Designing a minibinder against an archaeal BrnT family toxin

We start with an 83-residue minibinder that lays its strands and a run of acidic loop residues against the target, a BrnT family toxin from Archaea.

Target sequence: MPDWKNIKLLYGDNTLDHIARHRVSLSEVHNVFDGFFIPYRINVNGALRYFVLGESYGRVLVVILEPSGTNEMLLITAFDAPDSKKKLYRGKLKSE

Starting binder: DSESRFDEEIVRLVIRVLRRLGFRVISRRRSRDSLTLTVRDLGSENGEVGVVYVAWSEDDDGVIIFGEDNDVLAIIDLDELRR

Structure prediction before any mutation:
């Protein structure tokens, strides 16, 4: 299990350009991990990734990560959460 | 593979969702832990062919469809569809 309080995000310029096409900034990705977030484990072709629900000042985001070392996470993509996932996130936040 | 976590019901659902998004599934490759589909993008000018990857959520009952370049094409909530 990752130590989510101490993760290090890894990314290159191509990744930052990719999330910018979704109108998501690196600052918004960092904001997800500064607040309440819910990591889900997903399996992509036998490899572990994380589907993370969180927010940046009310903007509910999905952040996709791939582990690449001890507490190091490769940023794969980030985008606005679809409505069903926004409802899920807001329901979990209310119960926190 | 009869032991795949992507049973035929899930595969058919993925194909249906891809069709709604404007893709025609040309082929599929399924193993115990993976599902990969070759698709034609019917909305593209030349009917471009691409590959999509299907991820299984370990912590809830859902699947995620990834396109090339790690784009997410769809998120399918199986609990919502079953209700």
């Amino acid at each position: 299990m990752p130590d989510w309080k101490n993760i290090k995000l890894l990314y290159g310029d191509n990744t930052l350009d990719h999330i910018a096409r979704h109108r998501v900034s690196l600052s918004e990705v960092h904001n997800v991990f500064d607040g309440f977030f819910i990591p889900y484990r997903i399996n992509v072709n036998g490899a572990l990734r994380y589907f993370v629900l969180g927010e940046s000042y009310g903007r509910v985001l999905v952040v996709i990560l791939e582990p690449s070392g001890t507490n190091e996470m490769l940023l794969i993509t980030a985008f606005d959460a679809p409505d069903s996932k926004k409802k899920l996130y807001r329901g979990k936040l209310k119960s926190e | 593979d009869s032991e795949s976590r992507f049973d035929e019901e899930i595969v058919r659902l993925v194909i249906r969702v891809l069709r709604r998004l404007g893709f025609r599934v040309i082929s599929r490759r399924r193993s115990r832990d993976s599902l990969t589909l070759t698709v034609r993008d019917l909305g593209s000018e030349n009917g471009e062919v691409g590959v999509v990857y299907v991820a299984w959520s370990e912590d809830d009952d859902g699947v995620i469809i990834f396109g090339e370049d790690n784009d997410v094409l769809a998120i399918i909530d199986l609990d919502e569809l079953r209700r």

The structures are computed rather than measured, so read every effect on binding as a prediction.

Binder Trp56 and Glu58 make backbone hydrogen bonds with target Asn43 and Arg41, while binder Asp59 and Asp60 form salt bridges with target Arg41 and Lys85. Alongside, binder Ala55, Ile64, Phe66, Val72 and Ile75 cover a nonpolar surface that includes target Ile42, Val44, Phe51 and Phe79. Each candidate carries one mutation in the binder and is compared with the parent, the best design so far.

1. Asn70→Met is disfavored by the calculation. In the parent, this loop asparagine hydrogen-bonds to target Arg49 and rests against Ile76. Methionine offers little to replace that bond, which may be the problem, but the candidate cannot be placed reliably on the target. We keep Asn70.

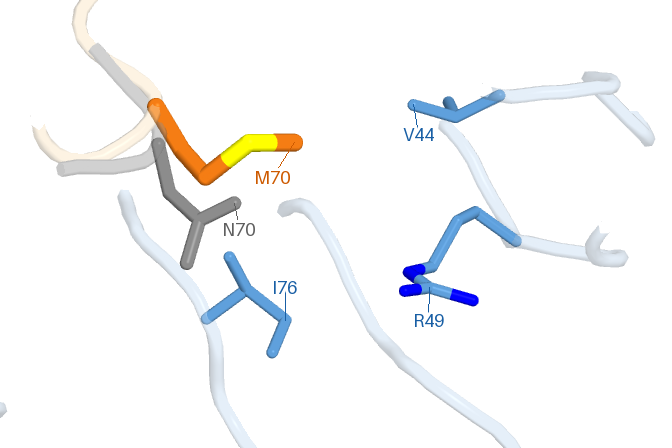
Asn70→Met near target Val44, Arg49 and Ile76, with the old side chain in gray, the new one in orange and target residues in blue. The close-ups each come from a single predicted structure, whose polar contacts are dashed; a bond that most other predictions lack is treated as absent in the text.

2. Val72→Ile ranks lower. Valine, on the binder's fifth strand, lies against target Phe79. Isoleucine is similarly nonpolar but one carbon larger, so the fit may already be snug. With no trustworthy structure for the candidate, that remains a guess, and valine stays.

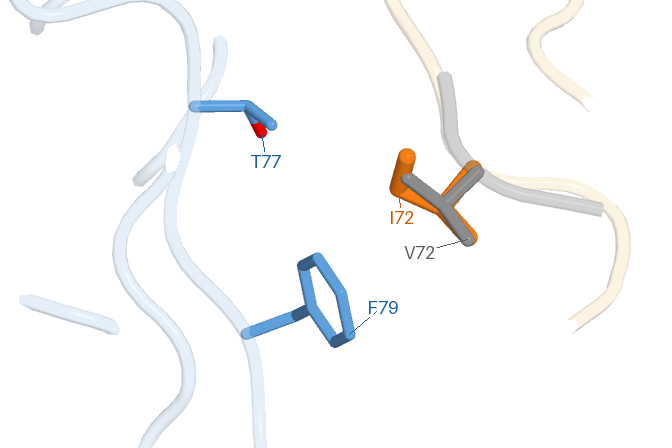
Val72→Ile beside target Thr77 and Phe79.

3. Phe66→Glu brings a large predicted loss. The parent's ring, on the fourth strand, nestles among target Ile42, Val44 and Ile64. The candidate's binding geometry is uncertain, but trading that ring for a charge on a greasy surface is likely to be costly. The parent stands.

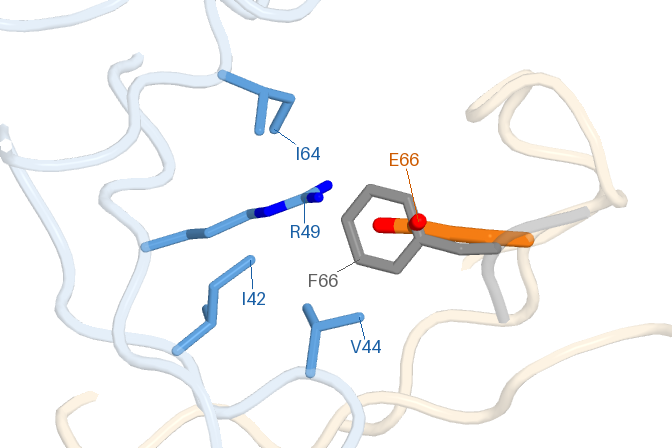
Phe66→Glu among target Ile42, Val44, Arg49 and Ile64.

4. With Ala55→Gly, the modelled interaction gets stronger. Alanine, on the third strand, presses on target Ile42 and Val44, whereas glycine only grazes Asn43 and Val44. Elsewhere, binder Glu58 gains a salt bridge to target Arg41, and binder Asp71 settles against target His18 and hydrogen-bonds to His22. Perhaps removing the methyl lets the whole binder seat better. This becomes the parent.

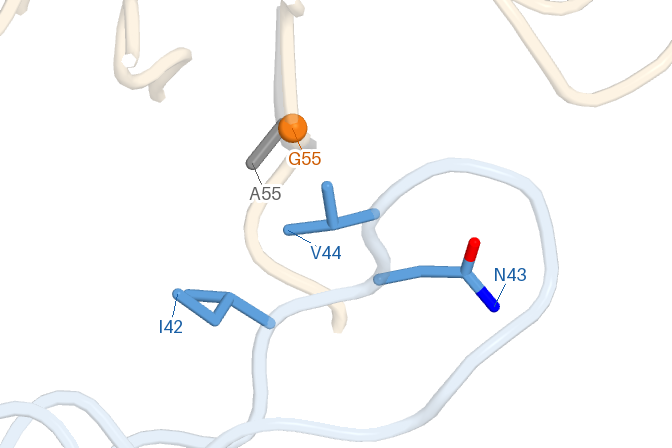
Ala55→Gly opposite target Ile42, Asn43 and Val44.

5. Phe66→Tyr is expected to reduce affinity sharply. It keeps the ring that meets target Ile42, Val44 and Ile64 and adds just a hydroxyl, yet no dependable complex emerges. Taken with the glutamate result, this suggests that the patch tolerates polar groups poorly. Phenylalanine remains.

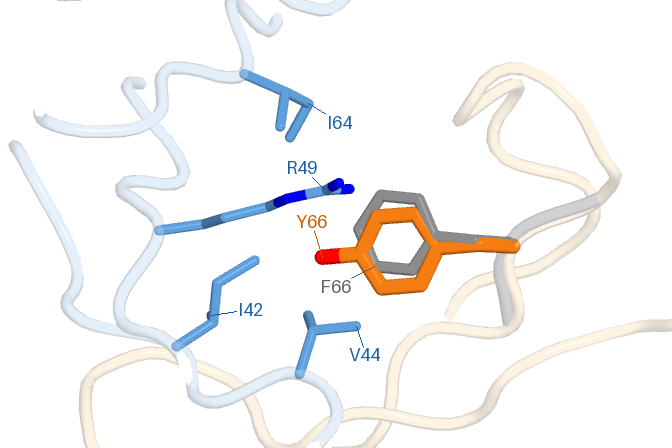
Phe66→Tyr, laid onto the earlier design's pose, with target Ile42, Val44, Arg49 and Ile64.

6. Asp59→Glu leaves the ranking essentially unchanged. In this loop, either acid leans on target Tyr40 and Arg41 and hydrogen-bonds to the Arg41 backbone. The current parent lacks the starting salt bridge from Asp59, and the longer side chain adds nothing new. We stay with aspartate.

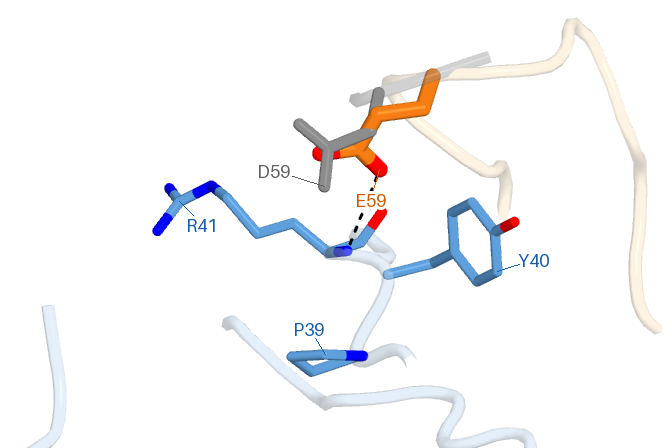
Asp59→Glu next to target Pro39, Tyr40 and Arg41.

7. Tyr53→Arg gives a predicted gain. On the third strand, tyrosine lies against target Asn45; arginine gives that up and puts a positive charge near target Arg49, which would ordinarily be unfavorable. Binder Glu58 now contacts and hydrogen-bonds to target Asn43, and binder Asp60 rests on target Tyr40. Against that, the Glu58 salt bridge to Arg41 disappears, as do the links from binder Phe66 to target Ile42 and binder Asp71 to target His22. The local contacts do not explain the gain, though the rearrangement might. Arg53 is carried forward.

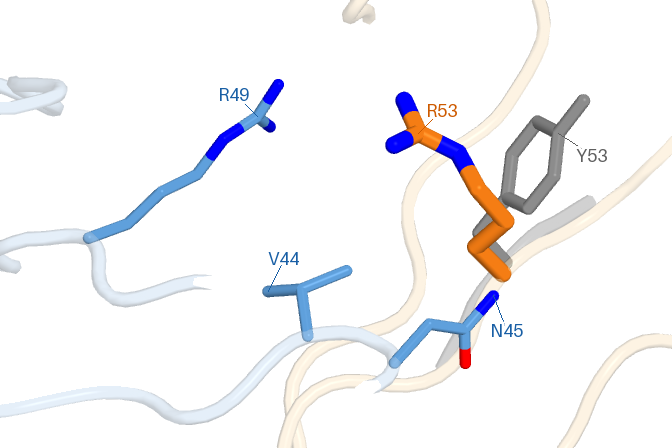
Tyr53→Arg near target Val44, Asn45 and Arg49.

8. Val54→Ile makes no real difference to the prediction. Both residues, on the third strand, merely brush target Asn43, Val44 and Asn45, so the extra carbon seems to find nothing to grip. The parent is retained.

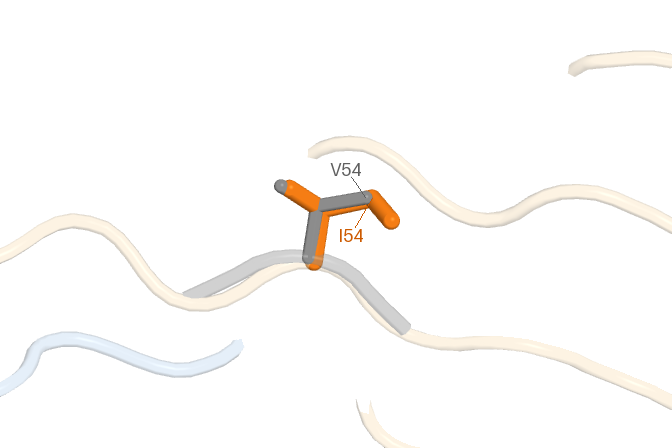
Val54→Ile, with no target residue close enough to be drawn.

9. Glu3→Asp ranks level with the parent. Neither acid makes lasting contact with the target from this loop near the amino terminus, and the charge is the same. Glu3 stays.

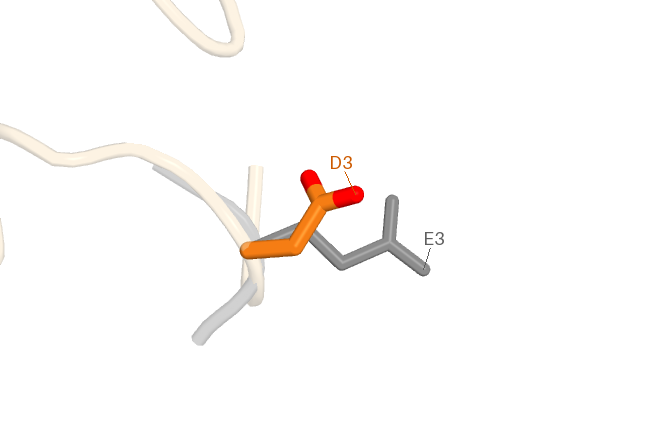
Glu3→Asp, with no target residue within drawing range.

10. Leu35→Thr is strongly disfavored by the calculation. Both side chains, on the second strand, hardly reach target Asn45, so we look elsewhere. Binder Glu58 no longer rests against target Arg41 and Asn43, and binder Asp59 loses its bond to the Arg41 backbone. New contacts, from binder Arg53 to target Asn45 and binder Asp77 to target Ser84 and Lys85, evidently do not compensate. Leucine may support the binder's own fold in a way that the smaller, polar threonine cannot. We keep it.

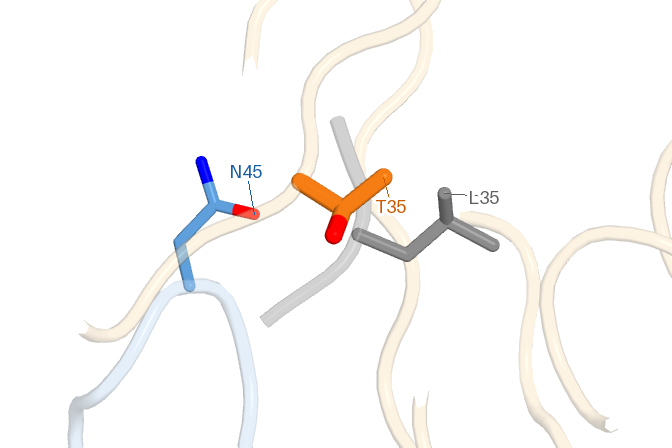
Leu35→Thr near target Asn45.

11. With Thr36→Pro, the modelled interaction gets much weaker. Threonine hydrogen-bonds to target Asn45, which proline only skims. Proline has neither a hydroxyl nor a backbone amide hydrogen, and it probably distorts the second strand. Binder Glu58 lets go of target Asn43, and binder Asp59 stops leaning on target Arg41. Binder Arg53, Glu58 and Phe66 do pick up contacts with target Asn45, Arg41 and Ile42, respectively, but Thr36 is retained.

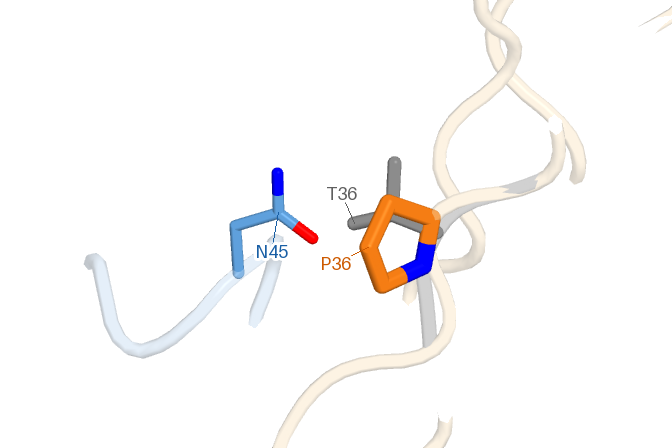
Thr36→Pro beside target Asn45.

12. Trp56→Tyr is expected to enhance affinity. Tryptophan, on the third strand, holds target Asn43 through the backbone alone. Tyrosine preserves that pairing, nestles against Asn43 and makes a further hydrogen bond to it. The smaller, hydroxyl-bearing ring appears to suit this polar neighbor better, and the candidate becomes the parent.

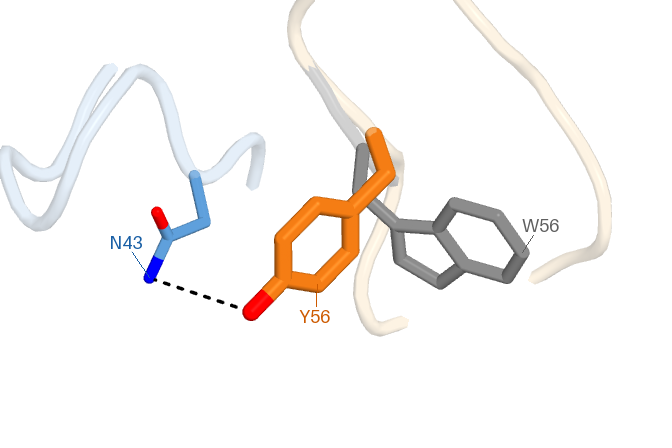
Trp56→Tyr alongside target Asn43.

13. Glu58→Asp produces a predicted loss. This loop glutamate pairs with the backbone of target Arg41, lies against Arg41 and Asn43, and hydrogen-bonds to Asn43. Aspartate holds none of these steadily. Binder Asp59 also loses its packing and its salt bridge, present again in this parent, with Arg41. Binder Ser57 bonds to the Arg41 backbone instead, and binder Phe66 regains target Ile42. Since the charge is unchanged, reach seems to be what matters. Glu58 stays.

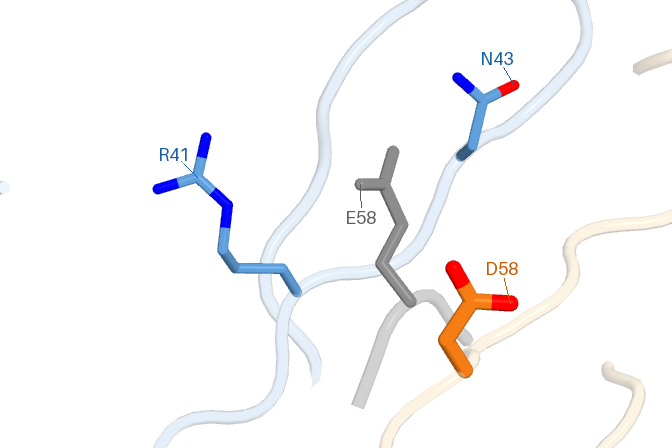
Glu58→Asp near target Arg41 and Asn43.

14. Asp59→Glu, now on the parent containing Arg53 and Tyr56, ranks lower. Glutamate keeps the contacts with target Tyr40 and Arg41, including the backbone bond, but loses the salt bridge. Binder Glu58 takes over that bridge and abandons target Asn43. The same mutation was neutral earlier, plausibly because that parent had neither the Asp59 bridge nor the Glu58 hold on Asn43 to lose. We keep Asp59.

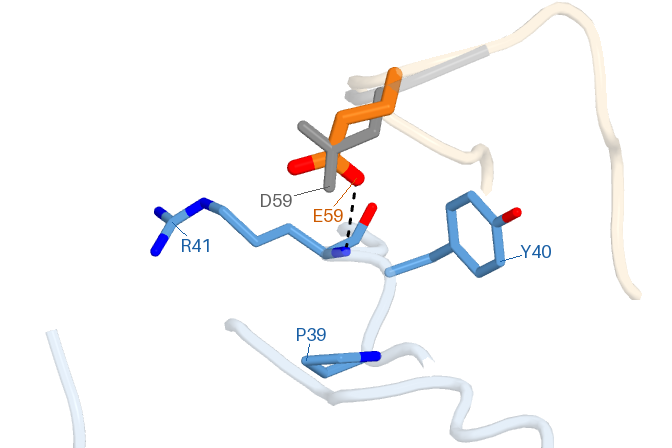
Asp59→Glu in the later parent, with target Pro39, Tyr40 and Arg41.

15. Ser31→Gly is neutral in the calculation. This loop position has no persistent contact with the target either way, and any added flexibility seems harmless. The parent is unchanged.

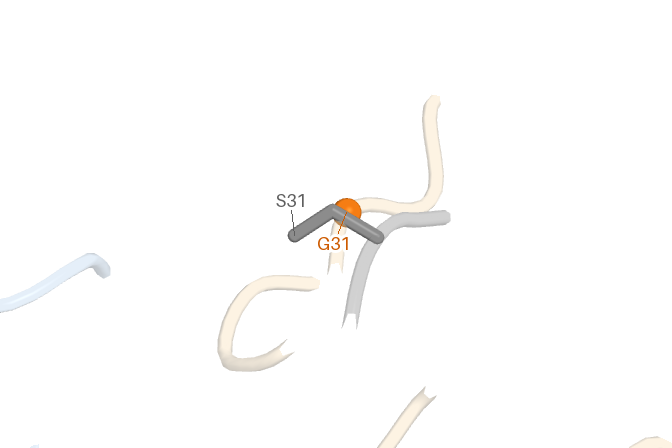
Ser31→Gly, with no target residue near enough to be shown.

16. For Asp71→Phe, the predicted loss is large. Aspartate, on the fifth strand, hydrogen-bonds to target His18. Phenylalanine instead spreads across His18, Arg21 and His22, and binder Phe66 recovers its contact with target Ile42. Touching more residues does not help here, probably because this polar, basic patch suits a small acid better than a nonpolar ring. Asp71 stays.

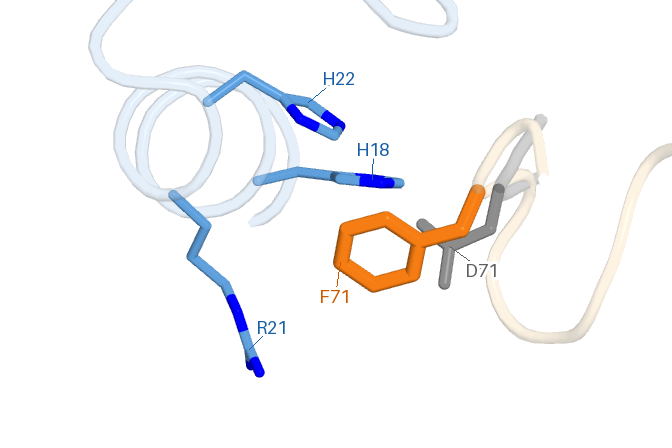
Asp71→Phe against target His18, Arg21 and His22.

The best design overall is candidate 12, which combines Ala55→Gly, Tyr53→Arg and Trp56→Tyr. It ranks far above the start, and its interface is predicted with confidence.

Final binder: DSESRFDEEIVRLVIRVLRRLGFRVISRRRSRDSLTLTVRDLGSENGEVGVVRVGYSEDDDGVIIFGEDNDVLAIIDLDELRR

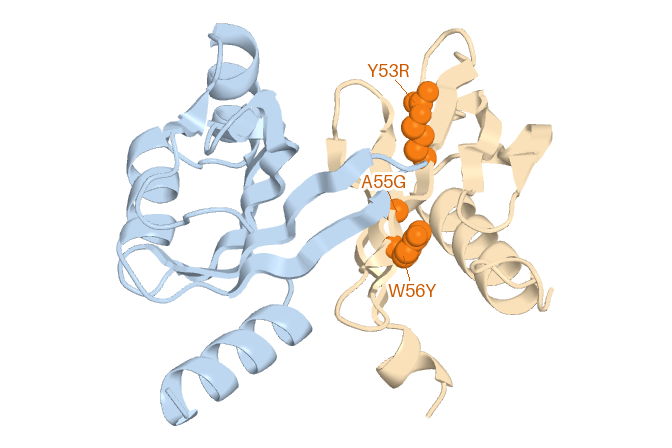
The final complex, with the target in pale blue, the binder in pale orange and the side chains that differ from the start as orange spheres.

So what does this target want? Along its stretch from Tyr40 to Asn45, the predictions favor backbone pairing backed by well-fitted polar side chains: binder Tyr56 at Asn43, the longer acid Glu58 spanning Arg41 and Asn43, the shorter Asp59 at Arg41, and Thr36 at Asn45. They prefer glycine to alanine at binder position 55 and, for unclear reasons, arginine to tyrosine at 53.

On the nonpolar surface, they favor binder Phe66 against target Val44 and Ile64, and the compact binder Val72 against target Phe79. Binder Ile64 and Ile75 complete this packing and binder Asp60 pairs with target Lys85, though those positions are untested. At the polar margins, the predictions favor small hydrogen-bonding residues, binder Asn70 for target Arg49 and binder Asp71 for target His18.

In the binder, they argue against polar groups at position 66, greasy replacements at 70 and 71, extra bulk at 72, proline at 36, threonine in place of Leu35, and changing the length of either acid at 58 and 59.